Changing a nanobody against the ATP synthase epsilon chain

The target is the ATP synthase epsilon chain from Hyphomicrobiales: MAELFQFELVSPERQLLSAHVAEVVVPGVEGEFGVLKDHSPLVSTINPGILKVRNDDGGWVEYFVRGGFAEISSGVLSVLAEQAVPVTEISAEQLDLAIRNAEEDLADAKDDNAKQKAEMTLSQLRDVAEALKSA

The starting nanobody, numbered sequentially along its chain, is: EVQLVESGGGLVQAGGFLRLSCELRGSTLSAFGIAWFRQAPGKEREFVAGMAIFPEYAEFVKGRFTISRDNAKSTVYLQMSSLKPEDTAIYFCARSERVLGFPRVVDQAYWGRGTQVTVSS

Predicted starting complex, target first:
């Protein structure tokens, strides 16, 4: 029997996904958390990072998300992202520039909150870039 | 050498539509951010909309302007609707080395010559 649940990923500009899926890994403010069919209700703020979706065929699709929140209610996971784009729409060159932008933000950071945000963004971008180079 | 060529400006009545084009020559579009700025007489150049990893819009144009790109043509478009007299300005496109967040004037490596948009009452 398929263990699927409804997932919605939406930004102000578009609906990126509305489908029955097997698993979603969410970059939550208190750490990454996985969602399967019977996950308890929750609301979490999203850290900038990679949202990962496992389809009904077992394949994974990744989205770069920034801002917003995730809500699990009535068996539906809804992610309302302030910004979201499929990772496949980001070129390797854009990723390199984004890494440089994050490095500049870290160097320019004047308080601990700005420093932490820049460090997190930088770490996640480097992880994506390394995965793409290793493929 | 890298060149940005704006087109599509003109005179339009309030409530009208225009589509601006920014063609990037001498480089590929897919790696860089392209941003639109505008400058009204006696005012400083201000950000309008940008297309990089994410589309970005200034608050005063949200819901009225849409940015898009065609990588095959190395062109970024700014579709302007519900135009107001306050939108009257020279519109510049620029190639940005900032592909995350809000593009700033200081982030732009190359500028176009600009195209005039005039909105009459």
């Amino acid at each position: 029997m398929a263990e699927l649940f409804q997932f919605e990923l939406v930004s102000p500009e578009r609906q990126l996904l509305s489908a029955h899926v097997a698993e979603v890994v969410v970059p939550g403010v208190e750490g990454e958390f996985g969602v399967l069919k019977d996950h308890s209700p929750l609301v979490s703020t999203i850290n900038p990072g990679i949202l990962k979706v496992r389809n009904d065929d077992g394949g994974w699709v990744e989205y770069f998300v920034r801002g917003g929140f995730a809500e699990i209610s009535s068996g539906v996971l809804s992610v309302l992202a302030e910004q979201a784009v499929p990772v496949t729409e980001i070129s390797a060159e854009q990723l390199d520039l984004a890494i440089r932008n994050a490095e500049e933000d870290l160097a320019d950071a004047k308080d601990d909150n700005a420093k932490q945000k820049a460090e997190m963004t930088l770490s996640q971008l480097r992880d994506v870039a390394e995965a793409l180079k290793s493929a | 050498e890298v060149q940005l060529v704006e087109s599509g400006g003109g005179l339009v009545q309030a409530g009208g539509f225009l589509r601006l084009s920014c063609e990037l020559r001498g480089s590929t579009l897919s790696a860089f951010g392209i941003a639109w700025f505008r400058q009204a007489p006696g005012k400083e150049r201000e950000f309008v909309a940008g297309m990089a990893i994410f589309p970005e819009y200034a608050e005063f144009v949200k819901g009225r302007f849409t940015i898009s790109r065609d990588n095959a043509k190395s062109t970024v478009y700014l579709q302007m609707s519900s135009l107001k007299p306050e939108d009257t300005a020279i519109y510049f496109c620029a190639r940005s080395e900032r592909v995350l967040g809000f593009p700033r004037v200081v982030d732009q490596a190359y500028w176009g010559r600009g195209t005039q948009v005039t909105v009459s009452s």

All structures and effects described here are computed rather than measured, and real binding may differ.

True or false: relative to the starting design, our first baseline, P55R with R98K would favor binding? False; the pair is predicted to disfavor it. In the binder's CDR2 loop, P55 only grazes target E13 and Q83, while R98 in CDR3 lies against target N101 and forms a salt bridge with D105. Lysine keeps that positive charge, but the variant cannot be placed reliably, and neither change can be singled out.

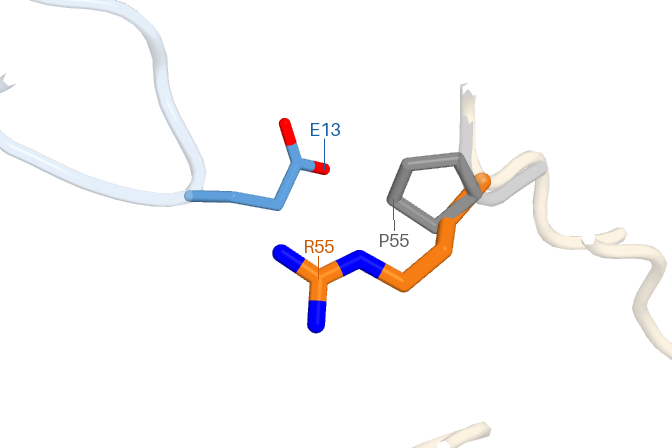
P55R is overlaid on the earlier pose near target E13, with the old side chain gray, the new one orange and the target blue. These views use one predicted model apiece and draw its polar contacts as dashes; the text follows the consensus of the predictions, so the two can differ.

Does the variant with F54T, E56Q and V99Y lose or gain affinity? It is predicted to lose a great deal. Binder F54 rests on a patch formed by target F64, R66, Q83, A84 and V85. Binder E56 hydrogen bonds to target Q83, and binder V99 sits against the target helix at L97 and A98. No dependable pose emerges, perhaps because threonine covers too little of the patch or tyrosine crowds the helix.

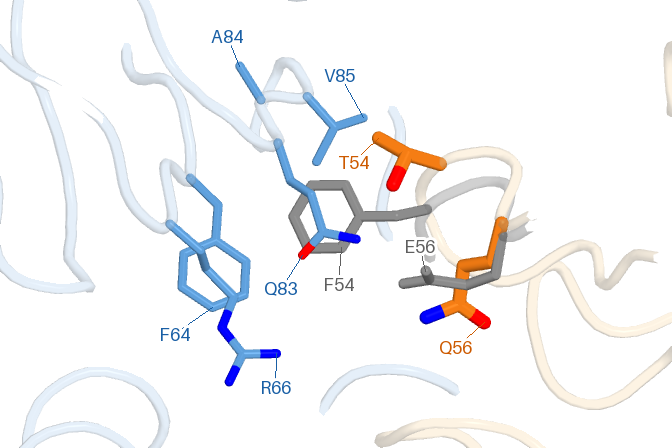
F54T and E56Q are overlaid on the earlier pose beside target F64, R66 and Q83.

Would F54Y, Y57F and L100D together improve, impair or maintain binding? They likely impair it severely, and the predicted placement becomes uncertain. Binder Y57 only brushes target E13, so the other changes are stronger suspects. One adds a hydroxyl to the well-packed F54 ring, and the other puts a charge where binder L100 meets target A98.

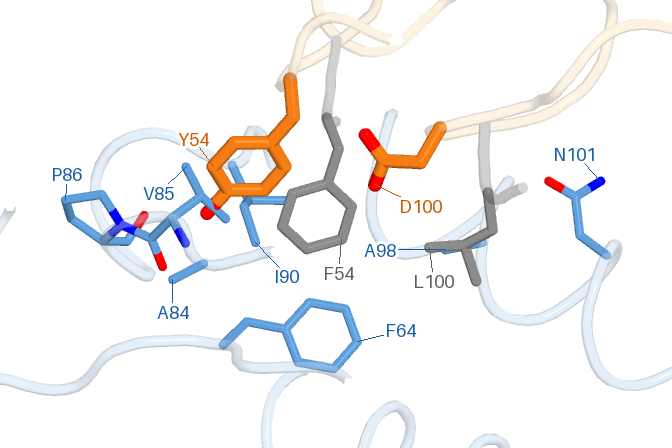
F54Y and L100D are shown on the earlier pose with target F64, V85, A98 and N101.

Would I53M, F54N and P55K tighten or loosen the grip on the target? Loosen it sharply, according to the prediction. Binder I53 nestles against target I90 and Q94, forming a hydrophobic pair with its neighbor F54. Flexible methionine and polar asparagine may fit that surface poorly, though there is no trustworthy pose to check.

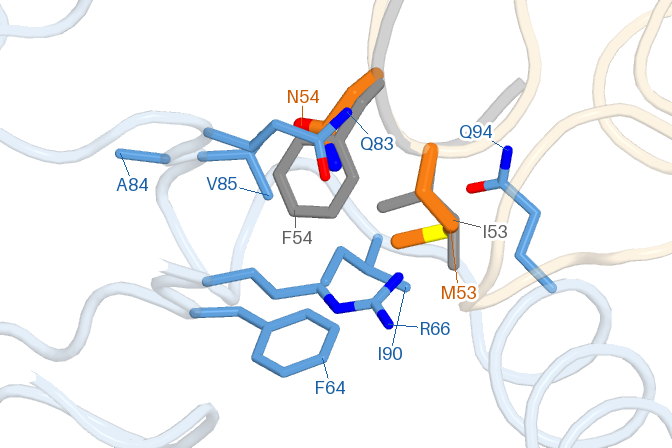
I53M and F54N are shown on the earlier pose with target F64, R66, I90 and Q94.

Would F54D alone be a gain or a loss for binding? A large predicted loss, with no convincing pose left. This time the effect belongs to one position. Aspartate could in principle pair with target R66, but the patch around target F64 and V85 seems to need a broad nonpolar ring more than a complementary charge.

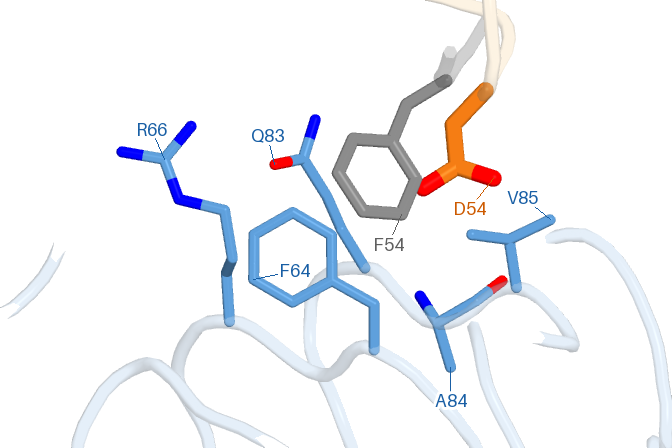
F54D is overlaid on the earlier pose among target F64, R66, Q83, A84 and V85.

Is the variant with A52T and L100R predicted to be the better binder? No, it is predicted to be worse. Binder A52 hardly reaches target Q94, whereas binder L100 contacts target A98 and makes a backbone hydrogen bond to N101. A long, charged arginine may suit that spot less well than leucine, but the new placement is doubtful and A52T could contribute.

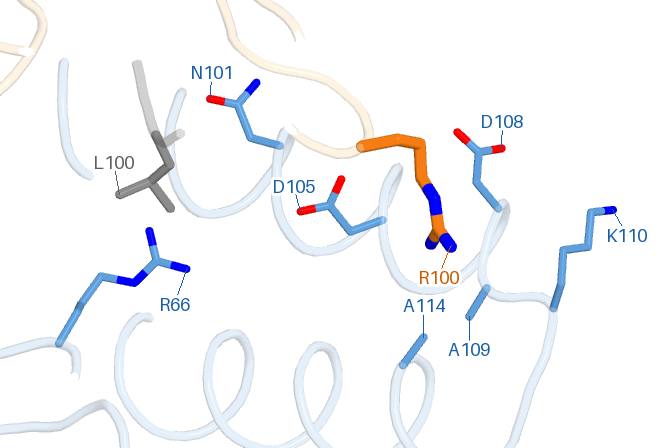
L100R is shown on the earlier pose near target R66, N101, D105 and D108.

True or false: F32Y with P55T would favor binding? True, the prediction says, and this variant becomes the baseline. Binder Y32 in CDR1 keeps the old ring's contact with target L97, while T55 makes a backbone hydrogen bond to target Q83, which proline only skims. Nearby, binder I53 reaches target F64 and binder E56 forms a salt bridge with target R66, although binder F54 loses target A84. Removing rigid proline may let CDR2 settle, but the two changes cannot be separated.

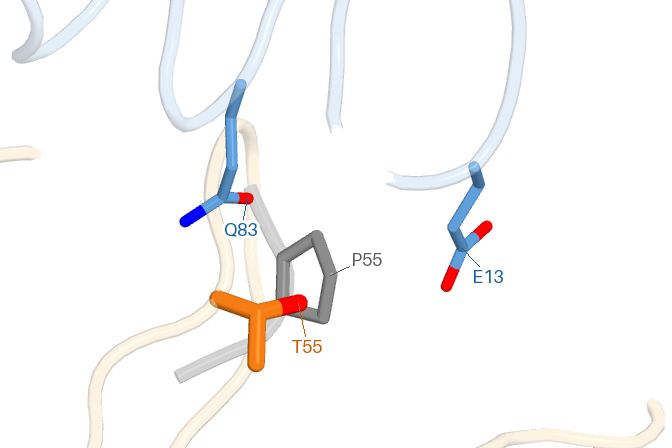
P55T is shown beside target E13 and Q83.

Does affinity rise or fall with F54M, T55L and L100D? The computed affinity falls steeply, and no reliable pose remains. In this baseline, binder F54 and L100 both lean on target F64, and binder T55 bonds to target Q83. Removing the ring while placing a charge nearby plausibly disrupts a shared hydrophobic cluster.

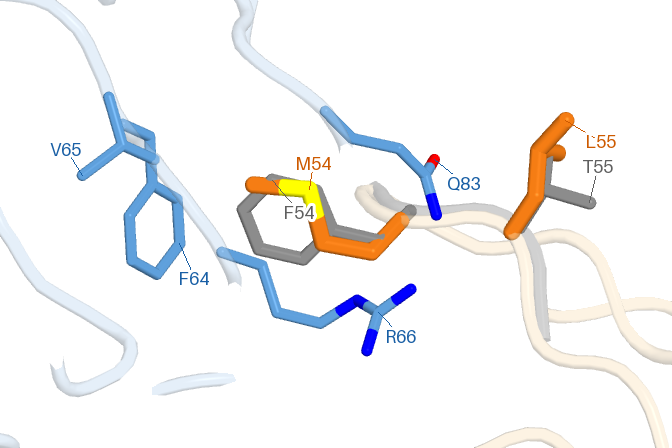
F54M and T55L are overlaid on the earlier pose with target F64, V65, R66 and Q83.

Should we expect V99T to improve, impair or maintain binding? It is expected to improve it, and joins the baseline. The binder's valine lies against target L97 and A98, with a backbone hydrogen bond to N101. Threonine is similar in shape but carries a hydroxyl, and it hydrogen bonds to the target backbone at Q94 and A98. Binder S30 and Y32 also gain backbone bonds to target S91 and Q94. These gains apparently outweigh losing the binder's T55 bond and E56 salt bridge.

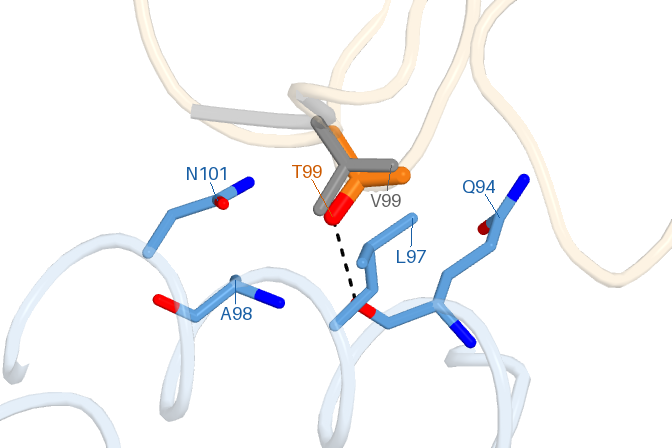
V99T is shown against target Q94, L97, A98 and N101.

Would F54K with E97H tighten or loosen the grip? It is expected to loosen it greatly. Lysine replaces the binder's ring with a positive charge near target R66, a plausible source of repulsion. Binder E97 makes a backbone hydrogen bond to target N101, but the variant's pose is too uncertain to say whether histidine keeps it.

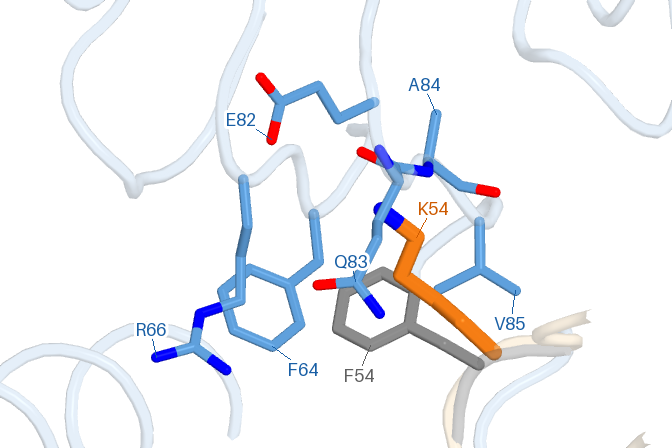
F54K is shown on the earlier pose with target F64, R66, E82 and Q83.

Would L100G be a gain or a loss? A large loss in predicted binding. Binder L100 now sits against target R66 and L125, whereas glycine only skims target A98 and N101. The nanobody shifts, bringing its F54 against target Q124 and L125 while its S30 and Y32 lose their holds on target S91, Q94 and L97. Leucine seems to help position the whole binder.

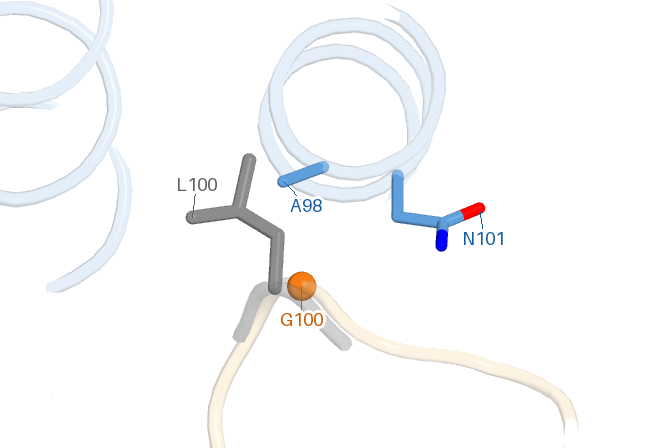
L100G is shown near target A98 and N101, with the old binder overlaid on the new pose.

Is the variant with F54Y and E97L predicted to be the better binder? No, it is predicted to be far worse, and cannot be placed with confidence. The changes involve the binder's ring on the target F64 patch and the residue that bonds to target N101. Tyrosine at 54 again accompanies a large loss, hinting that even an added hydroxyl fits poorly, though E97L could also be responsible.

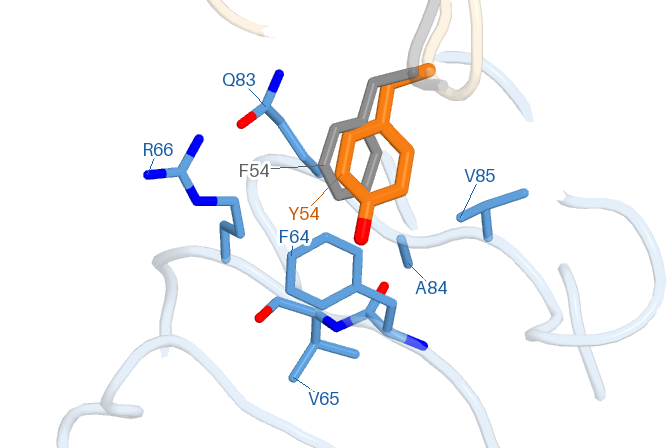
F54Y is overlaid on the earlier pose among target F64, R66, Q83 and V85.

True or false: S30R would favor binding? False; predicted binding is about the same, so the baseline keeps serine. Arginine preserves the backbone hydrogen bond to target S91 and adds packing and a salt bridge with target E93. The cost of ordering a long side chain and stripping water from the charges may cancel the benefit.

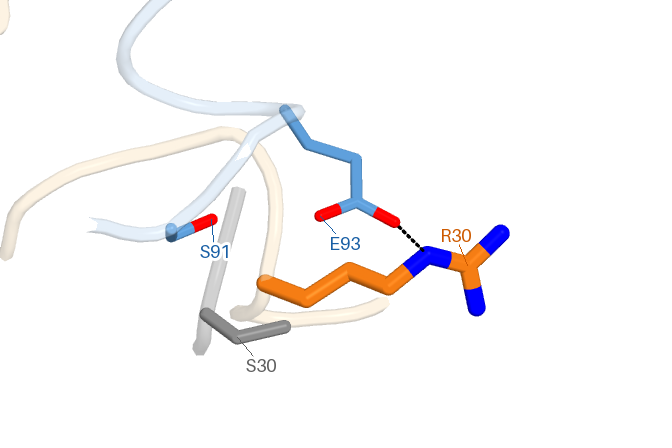
S30R is shown beside target S91 and E93.

Does the L100V variant lose or gain affinity? It is predicted to lose a great deal. Leucine spans target R66 and L125, while the shorter valine gives up R66 and settles against target A98, N101, A102 and L125. Binder I53 finds new contacts but leaves target F64, and binder S30 and Y32 lose their backbone bonds. Being hydrophobic seems insufficient here without leucine's reach and shape.

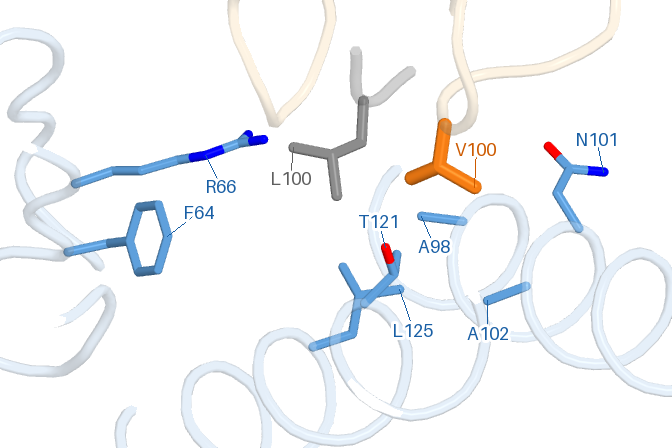
L100V is shown with target R66, A98, N101, A102 and L125.

Would L29F with A52L improve, impair or maintain binding? The pair is expected to impair it. Binder L29 and A52 each just brush target Q94. Afterward, F29 has no consistent target contact and L52 gains nothing from its extra bulk. These small differences do not explain the loss.

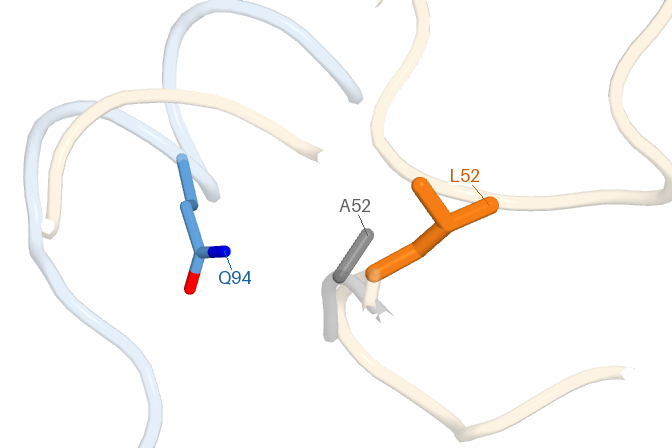
A52L is shown near target Q94.

Would E97Y tighten or loosen the grip? Loosen it, in the prediction. The backbone hydrogen bond to target N101 disappears, and tyrosine only grazes target L97 and N101. Binder T55 regains its bond to target Q83, but binder Y32 loses its bond to target Q94 and binder R98 no longer rests on target N101. The bulky ring may nudge CDR3 out of position.

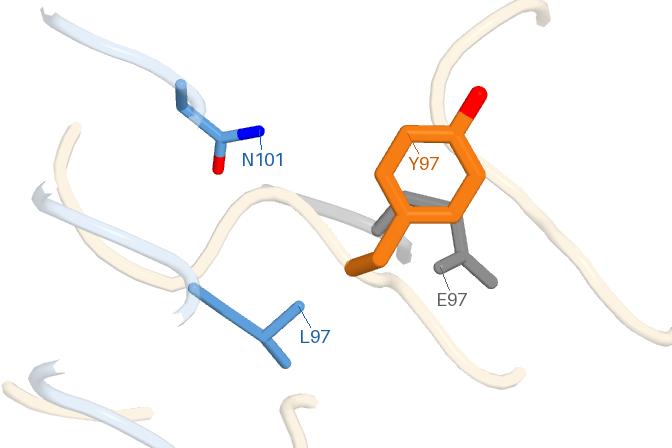
E97Y is shown beside target L97 and N101.

Would T28P, Y57R and E97D together be a gain or a loss? A predicted gain, and all three join the baseline. Binder R57 forms a salt bridge with target E13, which tyrosine scarcely reaches, and binder T55 now lies against that glutamate too. Binder D97 keeps the backbone bond to target N101, while position 28 has no lasting target contact before or after. The new charge pair is a plausible explanation, but no variant isolates it.

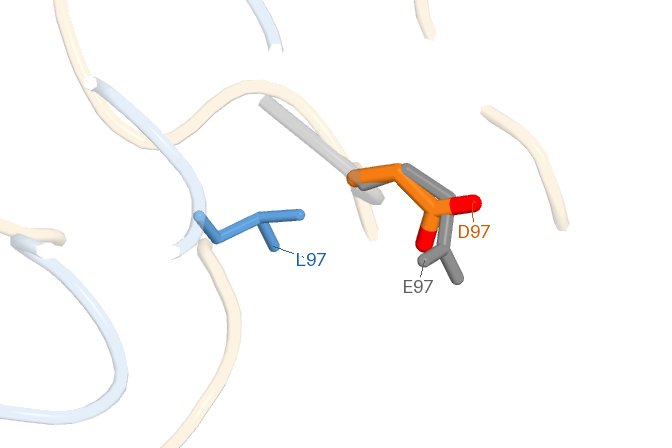
E97D is shown near target L97.

Is the D107S variant predicted to be the better binder? No, it is predicted to be far worse, with no dependable pose. Binder D107 makes no regular contact with the target, so the interface does not explain this. The aspartate may help hold CDR3 in shape.

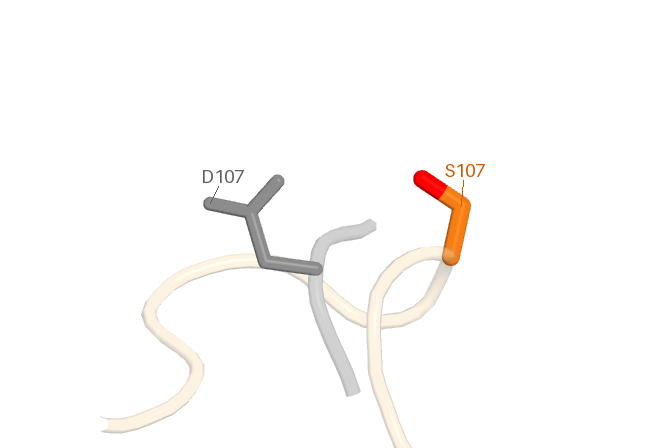
D107S is overlaid on the earlier pose, with no target residue close enough to draw.

The best design overall carries T28P, F32Y, P55T, Y57R, E97D and V99T. It is predicted to bind far better than the starting nanobody, with a confidently modelled interface.

Its sequence is: EVQLVESGGGLVQAGGFLRLSCELRGSPLSAYGIAWFRQAPGKEREFVAGMAIFTERAEFVKGRFTISRDNAKSTVYLQMSSLKPEDTAIYFCARSDRTLGFPRVVDQAYWGRGTQVTVSS

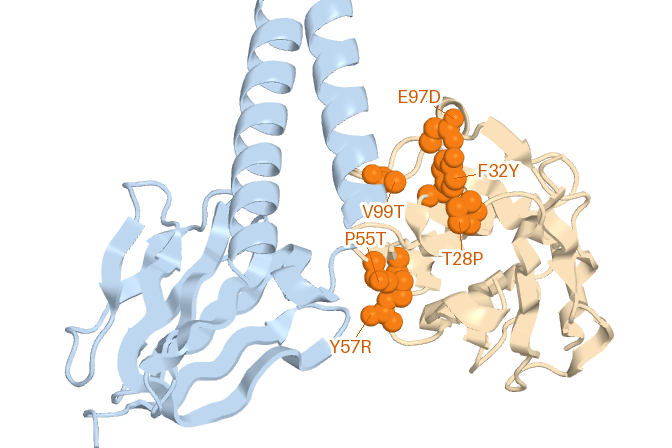
The final complex is shown with the target pale blue, the binder pale orange and the side chains that differ from the start as orange spheres.

The predictions favor a binder with two hydrophobic anchors: phenylalanine at 54, on the patch around target F64 and V85, and leucine at 100, reaching target R66 and L125. Binder I53 extends that nonpolar contact to target I90 and L95.

Along the target helix, they favor a small hydroxyl-bearing threonine at binder 99, which bonds to the target backbone at Q94 and A98. The best design also has a ring at 32 against target L97, an acidic residue at 97 with a backbone bond to target N101, and arginine at 98 facing target D105. Its CDR2 sets T55 and R57 against target E13, and E56 against target Q83, though their separate contributions are unknown. Binder position 30 accepts serine or arginine.

The predictions argue against replacing either anchor, even with something similar, and against a bulky ring at 97. They also favor keeping binder D107, despite its lack of consistent contact with the target.